The starting design is a 71-residue helical minibinder that rests its N-terminal loop, first helix and third helix against a MarR family winged helix-turn-helix transcriptional regulator from Kribbella.

Target: MLNEAESRAWRNVAMMLHLVETMLERQVQREAGISHAHYKILVLLGDSPDRTLQLKALAQTLQFSISRISHAVTRLEGLGLVVRSPVPQVGKAFQATVTAAGLDVLRRVAPIQSEAIRQQIFGPLSSGEVELLDRIAVAIVGELAEPERP

Starting binder: FFGEYRDYDERRADYLRRVARRYHARGLIDDDDLRQFERYYDRFKRSPHANTQYYLQQFARKLARKARRRA

The two are predicted to dock like this:
């Protein structure tokens, strides 16, 4: 059972999460005509050596099903932003490589998204509040990422 | 670009390292198992991205299975 302080905080956190995700989704759609999920795939590929990652690695990192990743990669291929290829010597395993066009999307969108985050999320916060938010996020993410303590 | 997942991936890798070392200290995995885990961990630290994280986590799952059978 949540106490009153926890209930109030949860309602505010839930609305914050919804509005932040909506802002990011809308911005990527406006600037690049793709979903925020598609954009995250481009980000991971762009940050990787040879701009290539296995679909299972993408699925693990994004916490998407392999089916969802496969559909997203197919869409990105159709847009010329990604190419799919088999992983050498690994049965039915596939990998995705970001194209020059996909990298151009990253270069166009990343600074715009960074500025929106600075203005709309961090702009209303003091430096002490930013530090506290970071500590809170680390604690919660840590619990969710390590559900079983050794 | 943003590196959004890097801090999370590094924390998870460090957690898995602590777990692997605990299994080894308890005799649940052997020296070769720990040595191979450390090779995957070092590859991730030298080149942190989704592929190196994926291989590290896959091997950690293998070690967890082995540790459960010996526990």
């Amino acid at each position: 059972m949540l106490n009153e302080a926890e209930s109030r905080a949860w309602r505010n956190v839930a609305m914050m999460l919804h509005l932040v995700e909506t802002m990011l989704e809308r911005q990527v759609q406006r600037e690049a005509g793709i979903s925020h999920a598609h954009y995250k795939i481009l980000v991971l590929l762009g940050d990787s050596p040879d701009r290539t990652l296995q679909l299972k690695a993408l699925a693990q990192t994004l916490q998407f099903s392999i089916s969802r990743i496969s559909h997203a990669v197919t869409r990105l291929e159709g847009l010329g932003l990604v190419v799919r290829s088999p992983v050498p010597q690994v049965g039915k395993a596939f990998q995705a490589t970001v194209t020059a066009a996909g990298l151009d999307v990253l270069r166009r969108v990343a600074p715009i998204q960074s500025e929106a985050i600075r203005q709309q999320i961090f702009g209303p916060l003091s430096s002490g509040e930013v530090e506290l938010l970071d500590r809170i996020a680390v604690a919660i993410v840590g619990e969710l990422a390590e559900p079983e303590r050794p | 670009f943003f590196g959004e997942y890097r801090d999370y991936d590094e924390r998870r890798a460090d957690y898995l390292r602590r777990v692997a070392r605990r299994y080894h200290a308890r005799g649940l995995i052997d020296d070769d198992d720990l040595r191979q885990f450390e090779r995957y961990y070092d590859r991730f630290k030298r080149s942190p991205h989704a592929n190196t994280q994926y291989y590290l986590q896959q091997f950690a799952r293998k070690l967890a299975r082995k540790a459960r059978r010996r526990a």

The binder's opening loop lies by target D47 and L106, helix 1 runs from target L44 toward the C-terminal tail, and helix 3 covers target L53 to Q60. All structures here are modeled, so every effect on binding is a prediction, not a measurement. Each variant is compared with the parent, the best design so far.

## Y15R

Binder Y15, in helix 1, leans on target E146 and hydrogen-bonds to the E148 backbone. What does Y15R do?

Result: It is predicted to impair binding and is dropped. R15 and binder R12 both form salt bridges with E146, but R15 also nears target R149. Repulsion there, or losing the ring, may outweigh the gain.

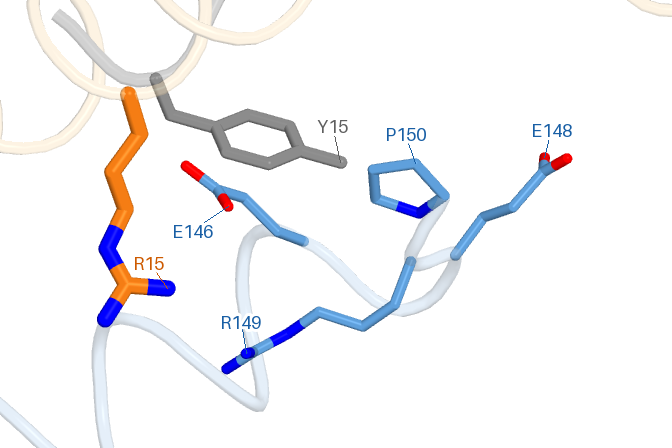
Y15R beside target E146, E148, R149 and P150, with the old side chain gray, the new one orange and target residues blue. The close-ups each come from a single predicted structure, whose polar contacts are dashed; the text counts only contacts that most of the models share.

## R12N

Binder R12, in helix 1, only grazes target A145. How does the shorter, neutral R12N fare?

Result: It ranks far lower, with no reliable placement on the target, and the parent stays. So slight a contact does not explain the drop.

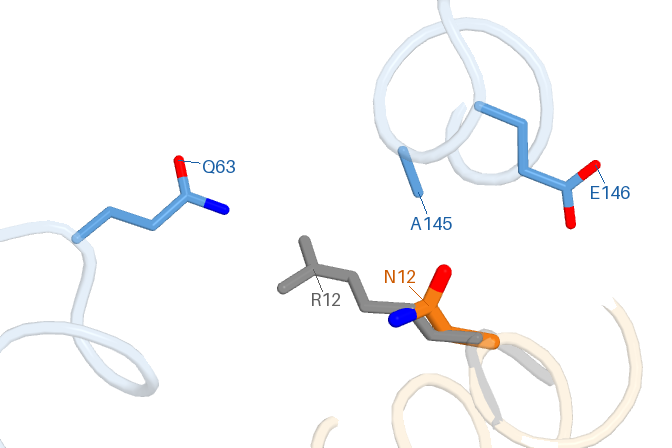
R12N overlaid on the parent's pose, near target Q63, A145 and E146.

## Y54T

Binder Y54, in helix 3, lies across target K56, A57 and Q60. What follows from Y54T?

Result: The variant is much less likely to bind, by the model, and is set aside. Its position is uncertain, probably because threonine cannot cover the helix surface that the ring spans.

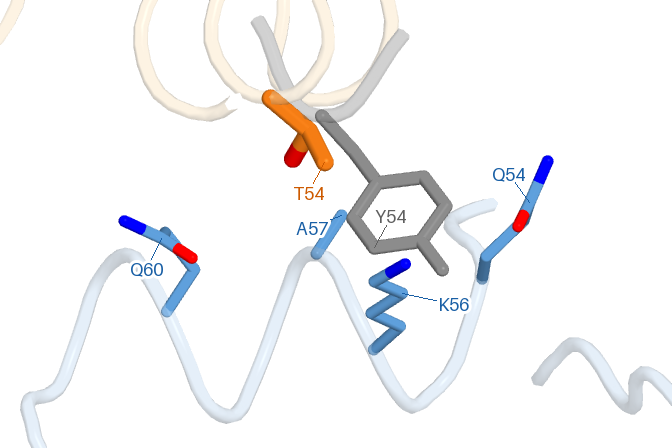
Y54T with target Q54, K56, A57 and Q60.

## F1G

Binder F1 sits against target G46, D47, L106 and R107, and its backbone hydrogen-bonds to D47. What happens when F1G removes the side chain?

Result: The predicted effect is strongly negative, so F1 stays. No dependable complex emerges. Glycine offers no nonpolar bulk and may loosen the loop.

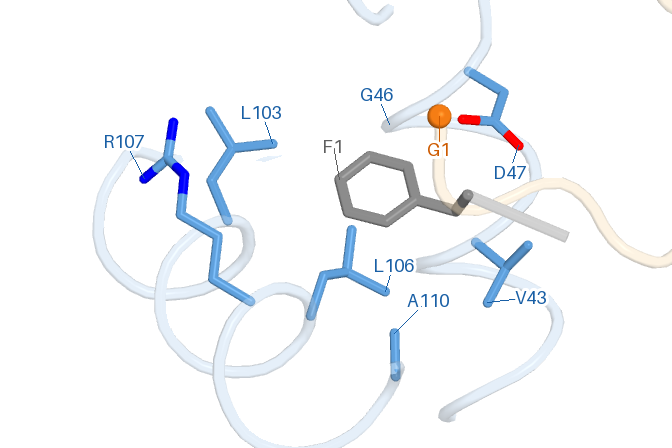
F1G with target G46, D47, L106 and R107.

## Y15F

Y15F removes the hydroxyl from the binder ring that meets target E146 and the E148 backbone. How does it compare?

Result: It ranks level with the parent, which is retained. F15 still rests on E146 without the hydrogen bond, suggesting that this bond contributes little.

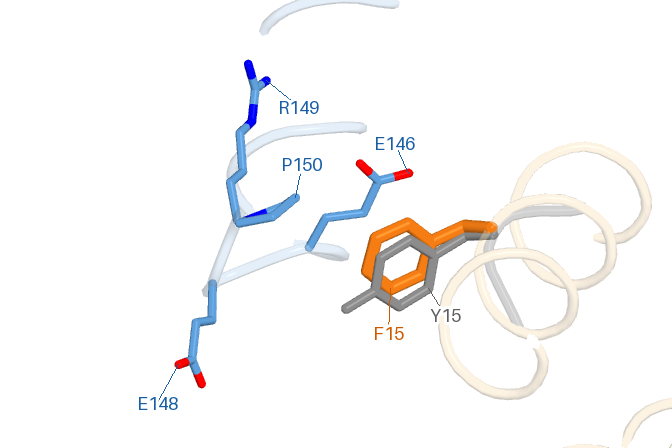
Y15F beside target E146, E148, R149 and P150.

## F2M and Y55W

Binder F2 contacts target A110, Q113 and S114, while binder Y55 hydrogen-bonds to target Q54. What do F2M and Y55W do together?

Result: The pair is computed to be highly unfavorable and is discarded. The binder finds no clear seat. Lost ring packing or a bulkier residue without the hydroxyl could be responsible, but the edits cannot be separated.

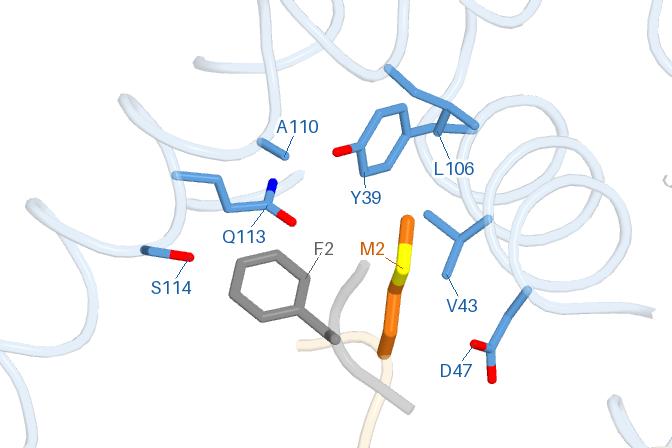
F2M with target D47, A110, Q113 and S114.

## F1M

F1M puts a flexible, nonpolar chain in place of the binder ring beside target G46, D47, L106 and R107. What is the effect?

Result: Predicted binding is essentially unchanged, and the parent stands. M1 settles on target I117 instead. Given F1G, this position seems to need bulk more than one exact fit.

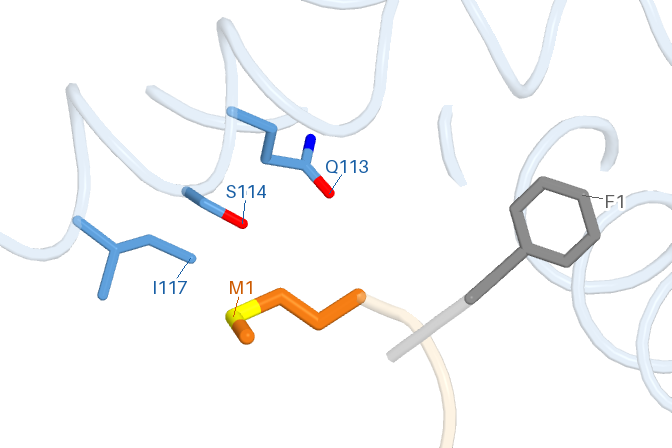
F1M near target Q113, S114 and I117, with the parent overlaid on the variant's pose.

## N51W

Binder N51, in helix 3, touches target L53 and hydrogen-bonds to the Q54 backbone. How does N51W fare?

Result: It is predicted to impair binding severely and is not kept. The model cannot place it with confidence. Tryptophan probably crowds this strand and cannot reproduce the small amide's hydrogen bond.

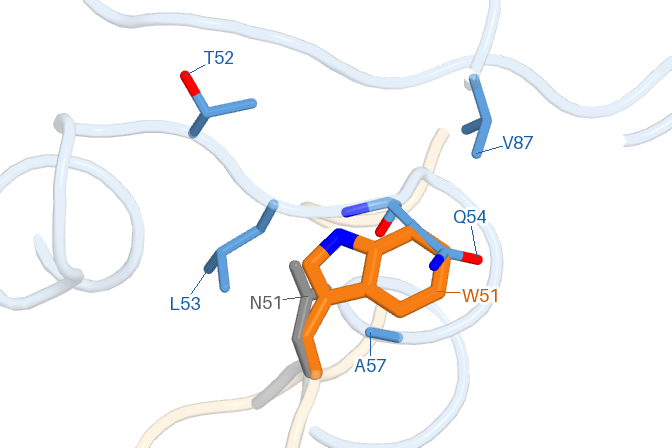
N51W overlaid on the parent's pose, by target T52, L53, Q54 and A57.

## R12I

R12I makes the binder residue that brushes target A145 branched and nonpolar. Where does it rank?

Result: It ranks far below the parent, which stays, and its placement is unreliable. Both replacements remove a positive charge near target E146, which might matter in this parent, though the contacts do not establish it.

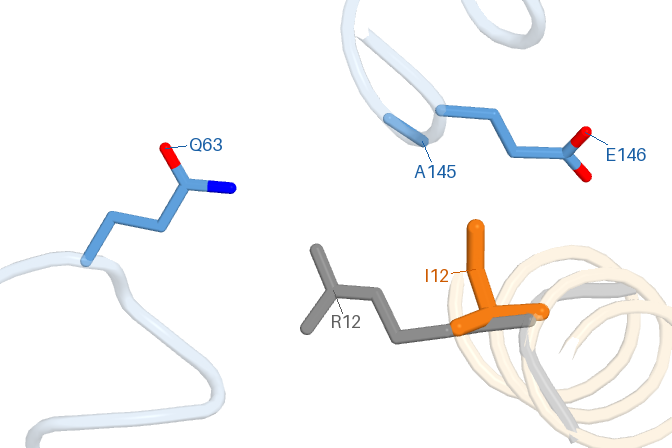
R12I overlaid on the parent's pose, near target Q63, A145 and E146.

## Y8Q and A50K

Binder Y8 covers target V141 and A145, and binder A50 tucks against target L53 and A57. What comes of combining Y8Q and A50K?

Result: Binding becomes much less likely, by the model, and neither edit is kept. No convincing arrangement appears. Both edits bring polar groups to nonpolar patches, and either could be the cause.

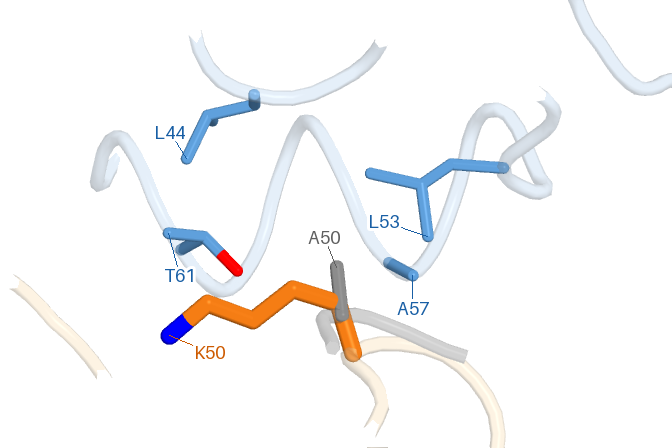
A50K with target L44, L53, A57 and T61.

## R61H

Binder R61, in helix 3, makes only glancing contact with target Q60. What does R61H change?

Result: The predicted effect is neutral, so R61 remains. H61 has no consistent target contact, suggesting that this parent depends little on the position.

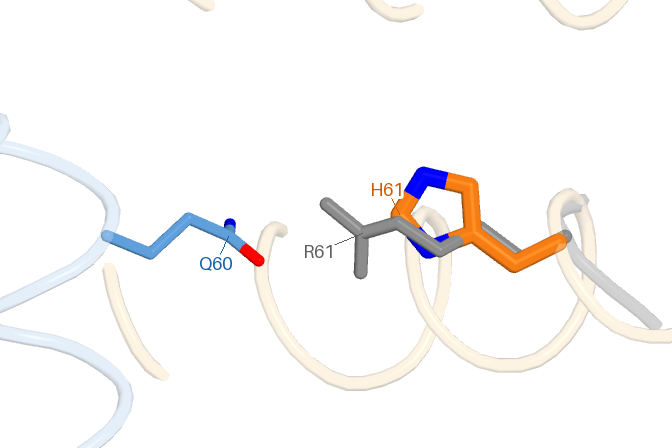
R61H beside target Q60.

## Y5E

Binder Y5, in helix 1, nestles against target L44, T61 and L62. How does Y5E compare?

Result: It is computed to be very unfavorable and is dropped. The binder has no well-defined position, plausibly because a charged carboxylate is a poor substitute for a ring against leucines.

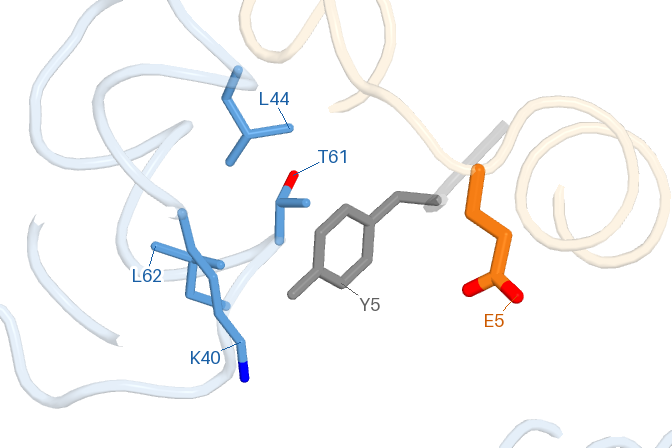
Y5E overlaid on the parent's pose, by target K40, L44, T61 and L62.

## H49M

Binder H49, in the loop before helix 3, rests on target P49. What happens with H49M?

Result: The variant ranks much lower, without a trustworthy pose, and is discarded. This loop may prefer a compact polar residue, though the contact alone cannot tell us.

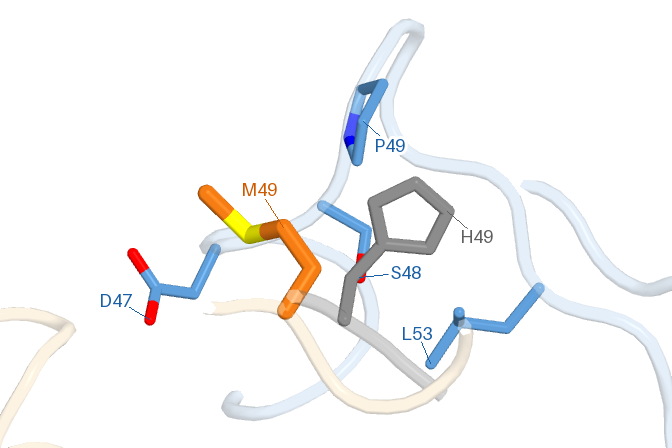
H49M with target D47, S48, P49 and L53.

## F1Y

F1Y adds a hydroxyl to the binder ring lying by target G46, D47, L106 and R107. What follows?

Result: Predicted binding stays about the same, and the parent is kept. Y1 only skims target V43, D47, A110 and S114, and binder Y15 loses its bond to target E148. Again, a large residue seems sufficient.

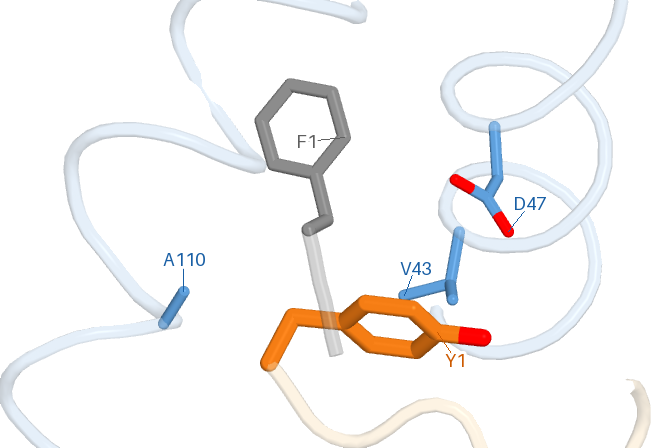
F1Y near target V43, D47 and A110, with the parent overlaid on the variant's pose.

## R11G

Binder R11, in helix 1, lightly touches target V138, V141 and E146. What does R11G do?

Result: The predicted effect is sharply negative, so R11 stays. The complex is poorly defined. Such light contacts hardly explain this, but glycine may destabilize the helix.

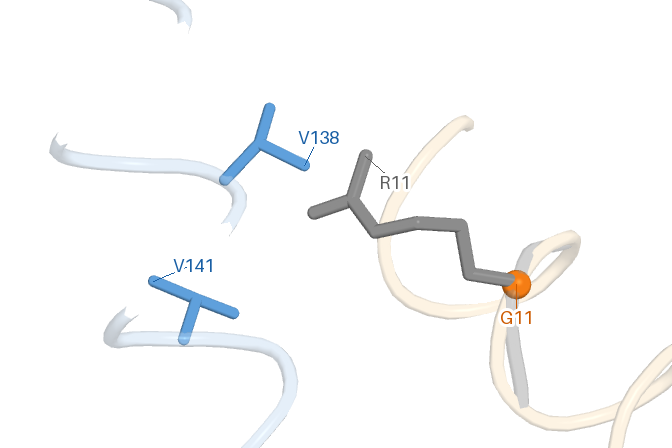
R11G overlaid on the parent's pose, by target V138 and V141.

## D9F

Binder D9, in helix 1, just reaches target T61. How does D9F fare?

Result: It is predicted to improve binding and becomes the parent. F9 lies against T61, binder F2 gains contact with target D47 and L106, and binder E4 meets target V43, although Y15 loses its bond to E148. The ring probably extends the nonpolar surface beside binder Y5.

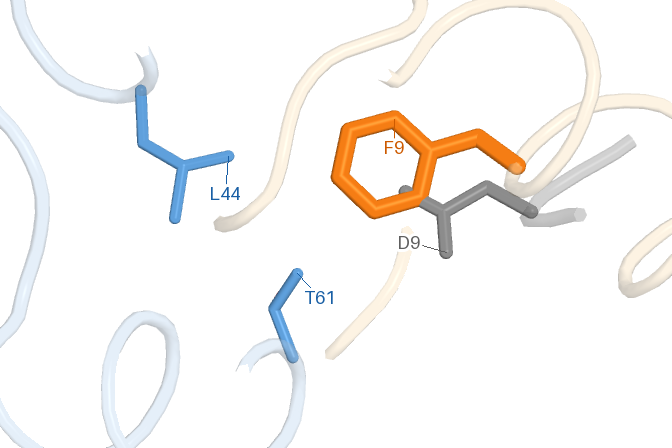
D9F with target L44 and T61.

## R12N and H49N

In this parent, binder R12 contacts target A145 and E146, forming a salt bridge with the latter, while binder H49 rests on target P49. What do R12N and H49N do together?

Result: The variant is more likely to bind, by the model, and both edits are kept. N49 still meets P49, while N12 has no lasting target contact. R12N alone ranks far lower in the starting design, so its effect apparently depends on F9, N49 or both. Neither new edit can be credited individually.

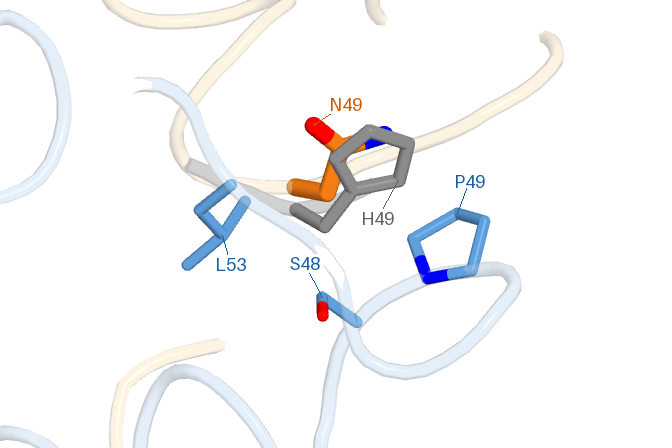
H49N with target S48, P49 and L53.

## What the predictions favor

The best design carries D9F, R12N and H49N. It ranks far above the start, with a confidently modeled interface.

Final binder: FFGEYRDYFERNADYLRRVARRYHARGLIDDDDLRQFERYYDRFKRSPNANTQYYLQQFARKLARKARRRA

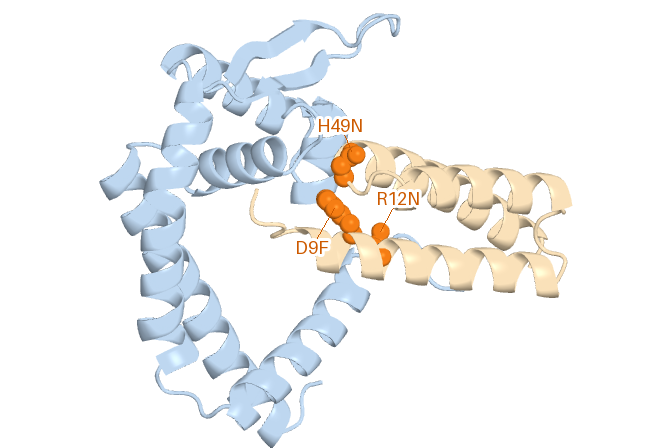
The final complex, with the target pale blue, the binder pale orange and side chains changed from the start as orange spheres.

The predictions favor aromatic residues at binder positions 5 and 9, covering target V43, L44 and T61, and at 54, across target K56, A57 and Q60. Position 1 needs bulk, with phenylalanine, methionine or tyrosine all serving, while the adjoining binder backbone hydrogen-bonds to target D47. Compact amides suit position 51, at the target Q54 backbone, and position 49, at target P49.

Binder F2, Y8, A50 and Y55 also line the interface and are sensible to retain, though they are edited only in pairs. The Y15 hydroxyl and R61 appear dispensable in the starting design, and position 12 depends on its context.

The predictions argue against glycine at binder position 1 or 11, glutamate at 5, arginine at 15 near target R149, methionine at 49, tryptophan at 51 and a small residue such as threonine at 54.